Side-chain substitutions in a nanobody against a Vibrio DUF6795 protein

The target was a DUF6795 domain-containing protein from Vibrio: MNKEDFYEYTPHISGKIFNHKNPIANQEIVFGINSEKVNKEIICKTDNNGSFSFNSIFVERDKETEVIFSEKRVSLYIITEYEGKRAILWNSTLSGFEVTDFERNNLGSLRCDLDSPITSFSFRNENANSAPIYVYSQCSLFGYFESEAIGE

The starting nanobody, numbered sequentially along its chain, was: QVQLQESGGGLVAAGGSLRLSCAASGNLKHIGTLGWYRQAPGKERELVASISLFNITKYADSVKGRFTISRDNAKNTVYLAMASLKPEDTAVYYCAARRIRTVTDFFDPPDDFDYWGQGTQVTVSS

Here is the predicted structure of the unmutated complex.
Amino acid sequence: MNKEDFYEYTPHISGKIFNHKNPIANQEIVFGINSEKVNKEIICKTDNNGSFSFNSIFVERDKETEVIFSEKRVSLYIITEYEGKRAILWNSTLSGFEVTDFERNNLGSLRCDLDSPITSFSFRNENANSAPIYVYSQCSLFGYFESEAIGE
Amino acid sequence: QVQLQESGGGLVAAGGSLRLSCAASGNLKHIGTLGWYRQAPGKERELVASISLFNITKYADSVKGRFTISRDNAKNTVYLAMASLKPEDTAVYYCAARRIRTVTDFFDPPDDFDYWGQGTQVTVSS
């Protein structure tokens, strides 16, 4: 498959979920993606160790609708509902032409305690003059320059 | 801190359509739910529609099936597509934004908004 004909919209996603250090097995995890070309949800269940994963999503480039220097815009979320409470493992809006290092590194190794407060994490934009990229998550993330717990 | 700028208002005949836009700017770090309110002369301001970060929507009963709220999360812009307009839809329409305070705010859009635009007039002639 020719890589020049596809955008990587999301990287490989992998993680583990816990409740007070106890892995949560057989738990439904919902991965949602919203963009101009792709709008869908994918569901998996955690294994006995609380682990889950989702494959990368690639989208064929449509040269008729592309504008020179236009960026892809992808909103994605990873959520679950445990004991009647919804939890957010990841929420971001991704733009640019490629998956960034912080996205790939964090989404490839999520570790989430579902009792954790939701936190906003600020990551530097590849363009130094652009506003930060904000990720909302109840997981432990790394590589951000600022974080702030949001919650009750 | 947060500025909201509406556009797209104007005069339209009954049965017509309009699309309002609202761009948010400033410190948007914790802005979650976006919405539209309206106020007709001599009446109280009322919620028209709201939309969460996860595109969960709420609508006033009077506009269901005629109005559609949508958002572009990358641009922090909210839209209100209004169809089958009636004279009673005449009002000043205000954009509103709310901070994220809880996980629930992502799924169930709250109606206690923190920031407001200056408003745009929509006039529907009979």

Every structure and outcome described here was a computed prediction rather than a laboratory measurement.

The first step, K29T in the binder's CDR1, gave a variant predicted to associate less readily than the starting sequence. Lys29 had formed salt bridges with target Glu146 and Glu148 and a backbone hydrogen bond to Tyr136. The short, neutral threonine engaged only Tyr134, and lysine was retained.

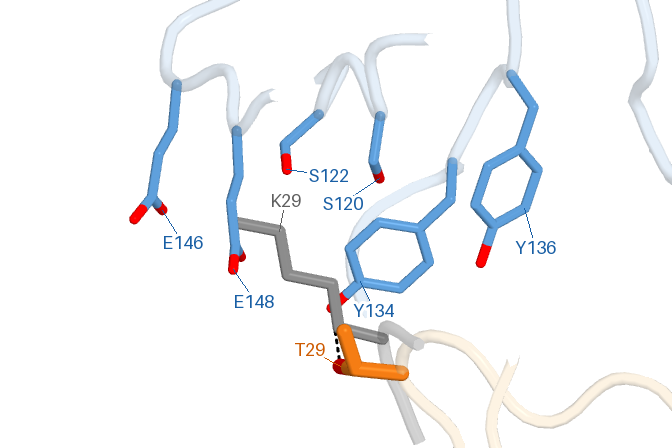
K29T, with the old side chain gray, the new one orange, and target residues including Tyr134, Glu146 and Glu148 blue. Here and below, any dashes link polar atoms that lie close in one sampled model; the discussion ignores those that don't recur across predictions.

Variant H30D behaved as an improved binder in the prediction and became the parent sequence. Asp30 lost the histidine's hydrogen bond to target Ser120 and lay near the like-charged Glu148, while still touching Ile150. The benefit may have been indirect, since binder Lys29 gained a backbone hydrogen bond to Ser120 and packing against Glu148.

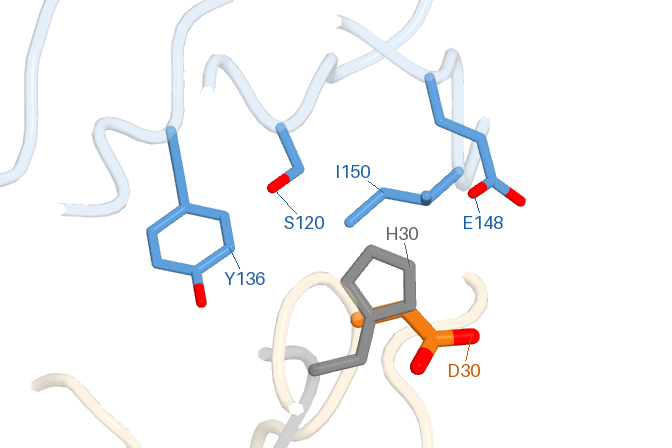
H30D beside target Ser120, Glu148 and Ile150.

K29T, repeated on this new parent, sent predicted binding sharply downward. Threonine kept only the packing against target Tyr134, and the loss of the lysine's salt bridges and newly extended hydrogen bonding probably accounted for the cost.

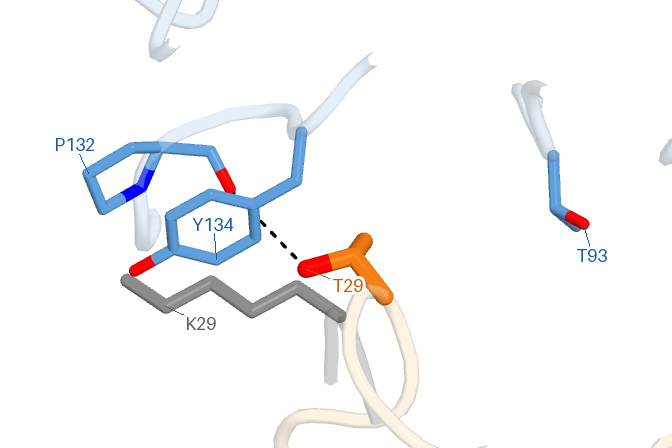
K29T near target Thr93, Pro132 and Tyr134, with the old binder laid onto the new pose.

With F54Y in CDR2, the nanobody was expected to bind far worse. Phe54 had nestled among target Tyr77, Ile79, Ile88 and Asn91. An added hydroxyl may have suited this largely nonpolar site poorly, but the variant could not be placed reliably enough to tell.

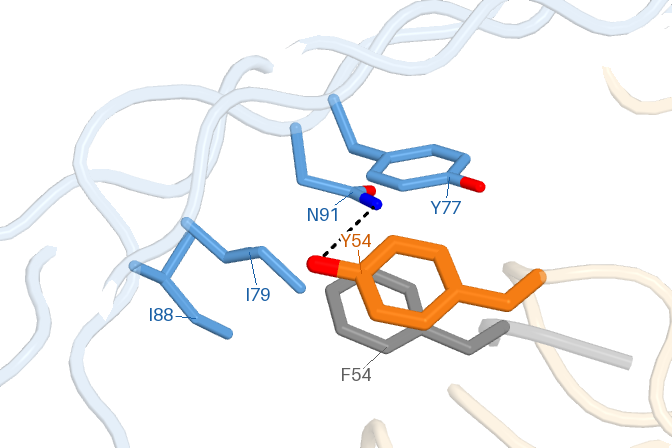
F54Y among target Tyr77, Ile79, Ile88 and Asn91.

K29N left the modelled complex about as stable as before and was not adopted. The binder shifted, with Asn29 hydrogen bonding to the backbone of target Ala131 and Pro132, and binder Val103 forming a main-chain hydrogen bond with target Gly151. This different arrangement apparently offset the lost salt bridges.

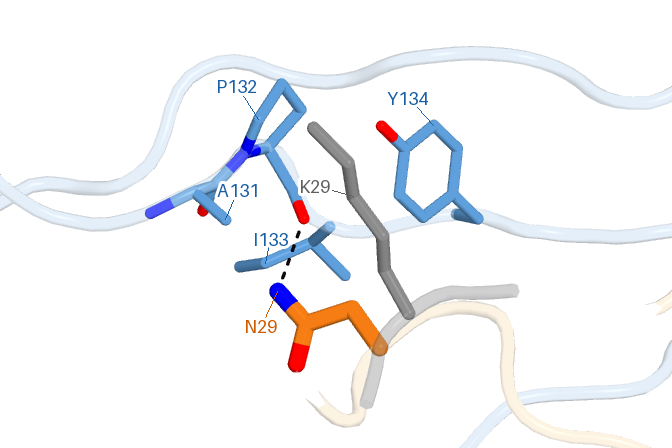
K29N near target Ala131, Pro132 and Tyr134, with the old binder laid onto the new pose.

The F106W variant, altered in CDR3, was predicted to associate more readily and was carried forward. Tryptophan preserved the phenylalanine's contacts with target Ile88, Ile118 and Tyr136 and added a hydrogen bond to Asn91. The indole NH, a donor that phenylalanine lacks, offered a plausible explanation.

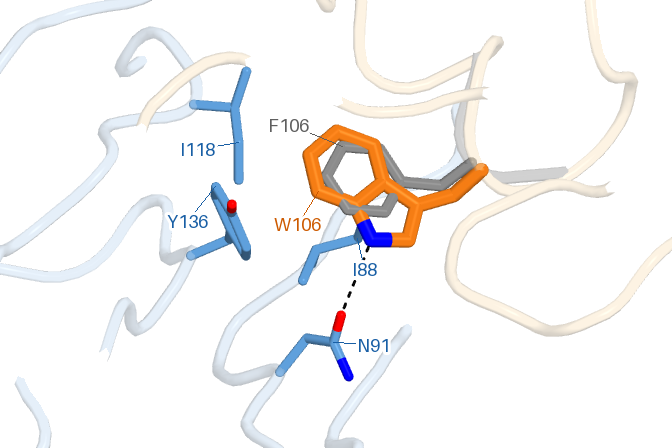
F106W among target Ile88, Asn91, Ile118 and Tyr136.

Variant D30F was modelled as a compromised binder. Phenylalanine removed the like-charge pairing with target Glu148 and rested against that residue and Ile150, while framework Ala74 of the binder lost contact with target Arg73. The local contacts did not explain the decline, and Asp30 stayed.

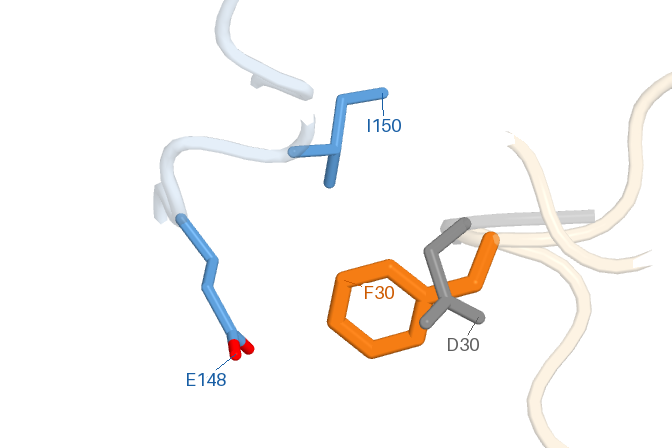
D30F beside target Glu148 and Ile150.

V103I in CDR3 moved predicted binding in neither direction. Isoleucine kept the valine's contacts with target Arg86, Ile88 and Ile118 and also reached Gln138. The extra carbon seemed to fit without adding much, and the parent sequence kept valine.

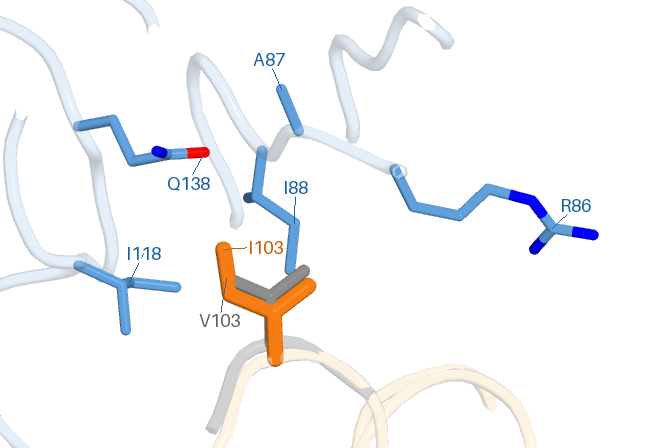
V103I among target Arg86, Ile88, Ile118 and Gln138.

When F54L and I100V were made together, the nanobody was expected to bind better, and both entered the parent sequence. Each smaller side chain touched less of the target: Leu54 retained only Tyr77, and Val100 in CDR3 kept Ile150 but left Tyr136. However, binder Arg101 gained a main-chain hydrogen bond with target Glu152, and binder Val103 reached target Ala87. Reduced bulk may have let CDR3 settle more favorably, although neither substitution could be credited alone.

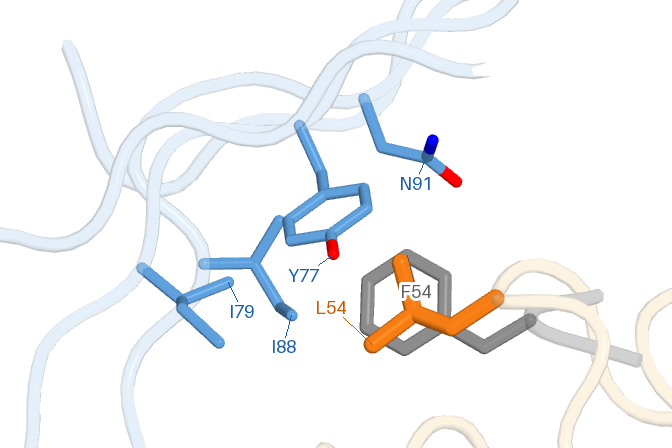
F54L with target Tyr77, Ile79, Ile88 and Asn91.

The pair V103W and F107E greatly destabilized the predicted complex. Trp103 touched target Lys85 and Ile118 but lost Arg86, Ala87 and Ile88. Glu107 hydrogen bonded to the backbone of Arg86 but gave up the phenylalanine's packing against Ile79 and Ile88. Disrupted hydrophobic contact was a likely cause, though the share of each substitution remained unknown.

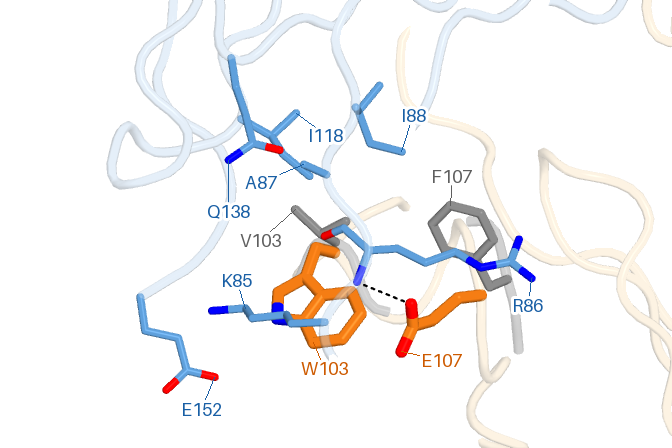
V103W and F107E near target Lys85, Arg86, Ile88 and Ile118.

A variant combining L28Y in CDR1 with F107W was predicted to associate far less readily. Leu28 had only grazed target Tyr134 and Tyr136, and tyrosine found no lasting contact, while Trp107 met the same target residues as phenylalanine. Elsewhere, binder Lys29 and Arg101 lost their backbone hydrogen bonds to target Ser120 and Glu152, respectively. Either larger side chain might have disturbed the seating of the loops.

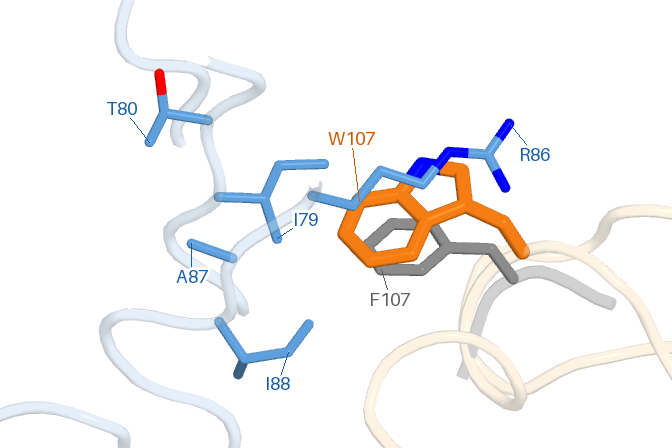
F107W beside target Ile79, Arg86 and Ile88.

In the next step, V103P behaved as a severely compromised binder in the prediction. Of the valine's target contacts, proline kept only Ile118, and the bond between binder Arg101 and target Glu152 disappeared. Proline restricts the backbone and lacks an amide hydrogen, so it may have distorted this stretch of CDR3.

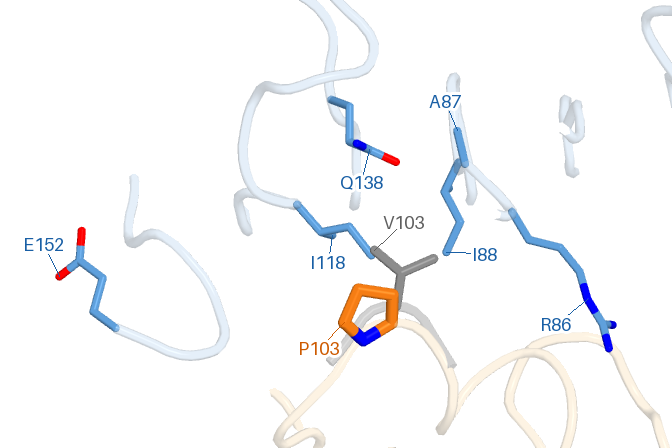
V103P with target Arg86, Ile88, Ile118 and Glu152.

L28N shifted predicted binding downward. The polar asparagine made no persistent contact where leucine had brushed the target, and binder Val103 lost its contact with target Ala87. These small changes did not clearly account for the result.

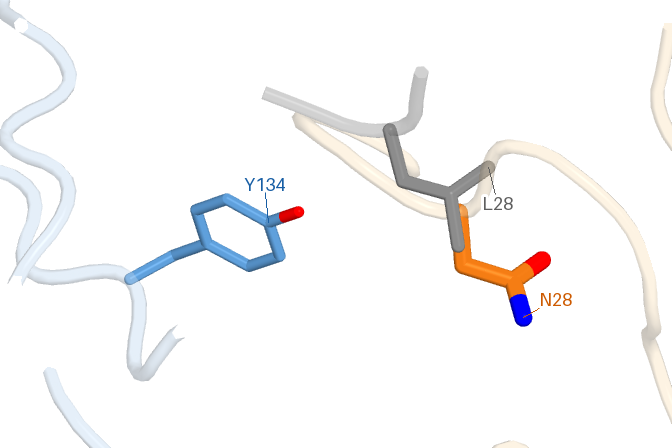
L28N near target Tyr134.

With K29Y, the nanobody was expected to bind far worse. No dependable arrangement of the complex emerged, so the new contacts were unknown. A bulky, neutral ring presumably could neither replace the lysine's pairing with target Glu146 and Glu148 nor mimic asparagine's alternative fit.

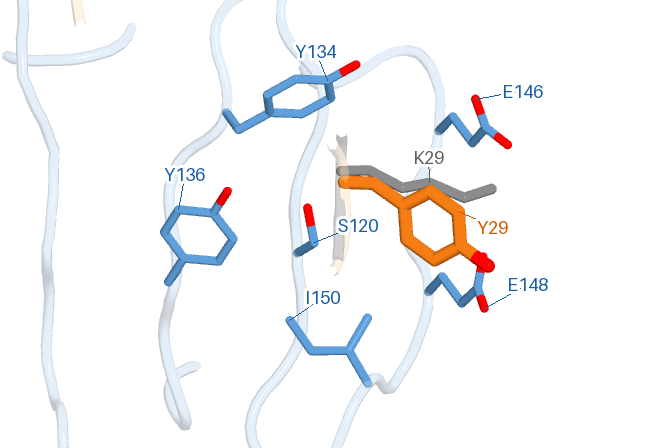
K29Y laid onto the earlier design's pose, near target Tyr134, Glu146 and Glu148.

L28M left the stability of the modelled complex essentially unchanged, and leucine was retained. Methionine, similarly nonpolar, made the same glancing contact with target Tyr134 and Tyr136.

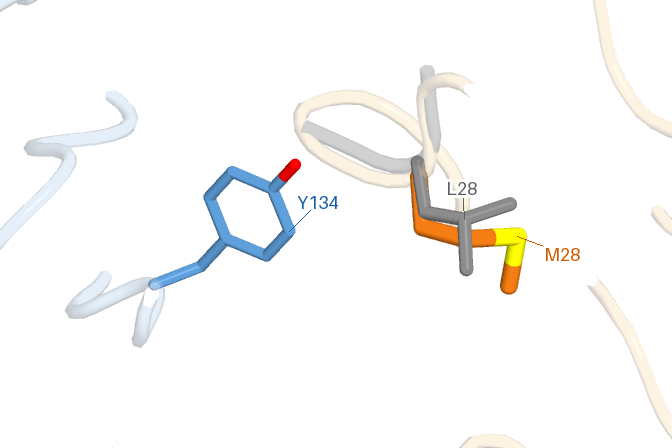
L28M near target Tyr134.

The best design carried H30D, F54L, I100V and F106W and was predicted to bind far better than the starting nanobody, with a confidently modelled interface. Its sequence was: QVQLQESGGGLVAAGGSLRLSCAASGNLKDIGTLGWYRQAPGKERELVASISLLNITKYADSVKGRFTISRDNAKNTVYLAMASLKPEDTAVYYCAARRVRTVTDWFDPPDDFDYWGQGTQVTVSS

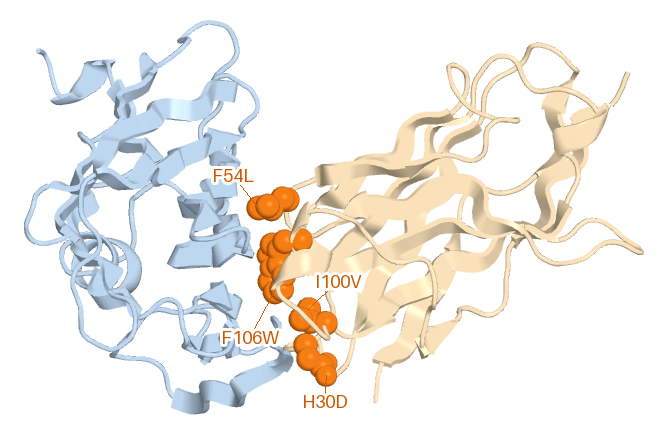
The whole final complex, with the target pale blue, the binder pale orange, and side chains that differ from the start as orange spheres.

Overall, the predictions favored a binder that covered target Ile79, Ile88 and Ile118 with hydrophobic CDR3 side chains: valine or isoleucine at position 103, phenylalanine at 107, and at 106 a tryptophan that also hydrogen bonded to target Asn91. Leu54 and Val100 were favored as a pair, accompanied by a main-chain bond from binder Arg101 to target Glu152. In CDR1, lysine at 29 complemented target Glu146 and Glu148, and among its replacements only asparagine, in a shifted pose, kept level. Aspartate was preferred to histidine or phenylalanine at 30, and leucine or methionine to asparagine at 28.

The predictions disfavored threonine or tyrosine at binder position 29, tyrosine at 54 and proline at 103, as well as the combinations of Trp103 with Glu107 and Tyr28 with Trp107. Added bulk was favored only where it preserved the existing packing and supplied a new hydrogen bond.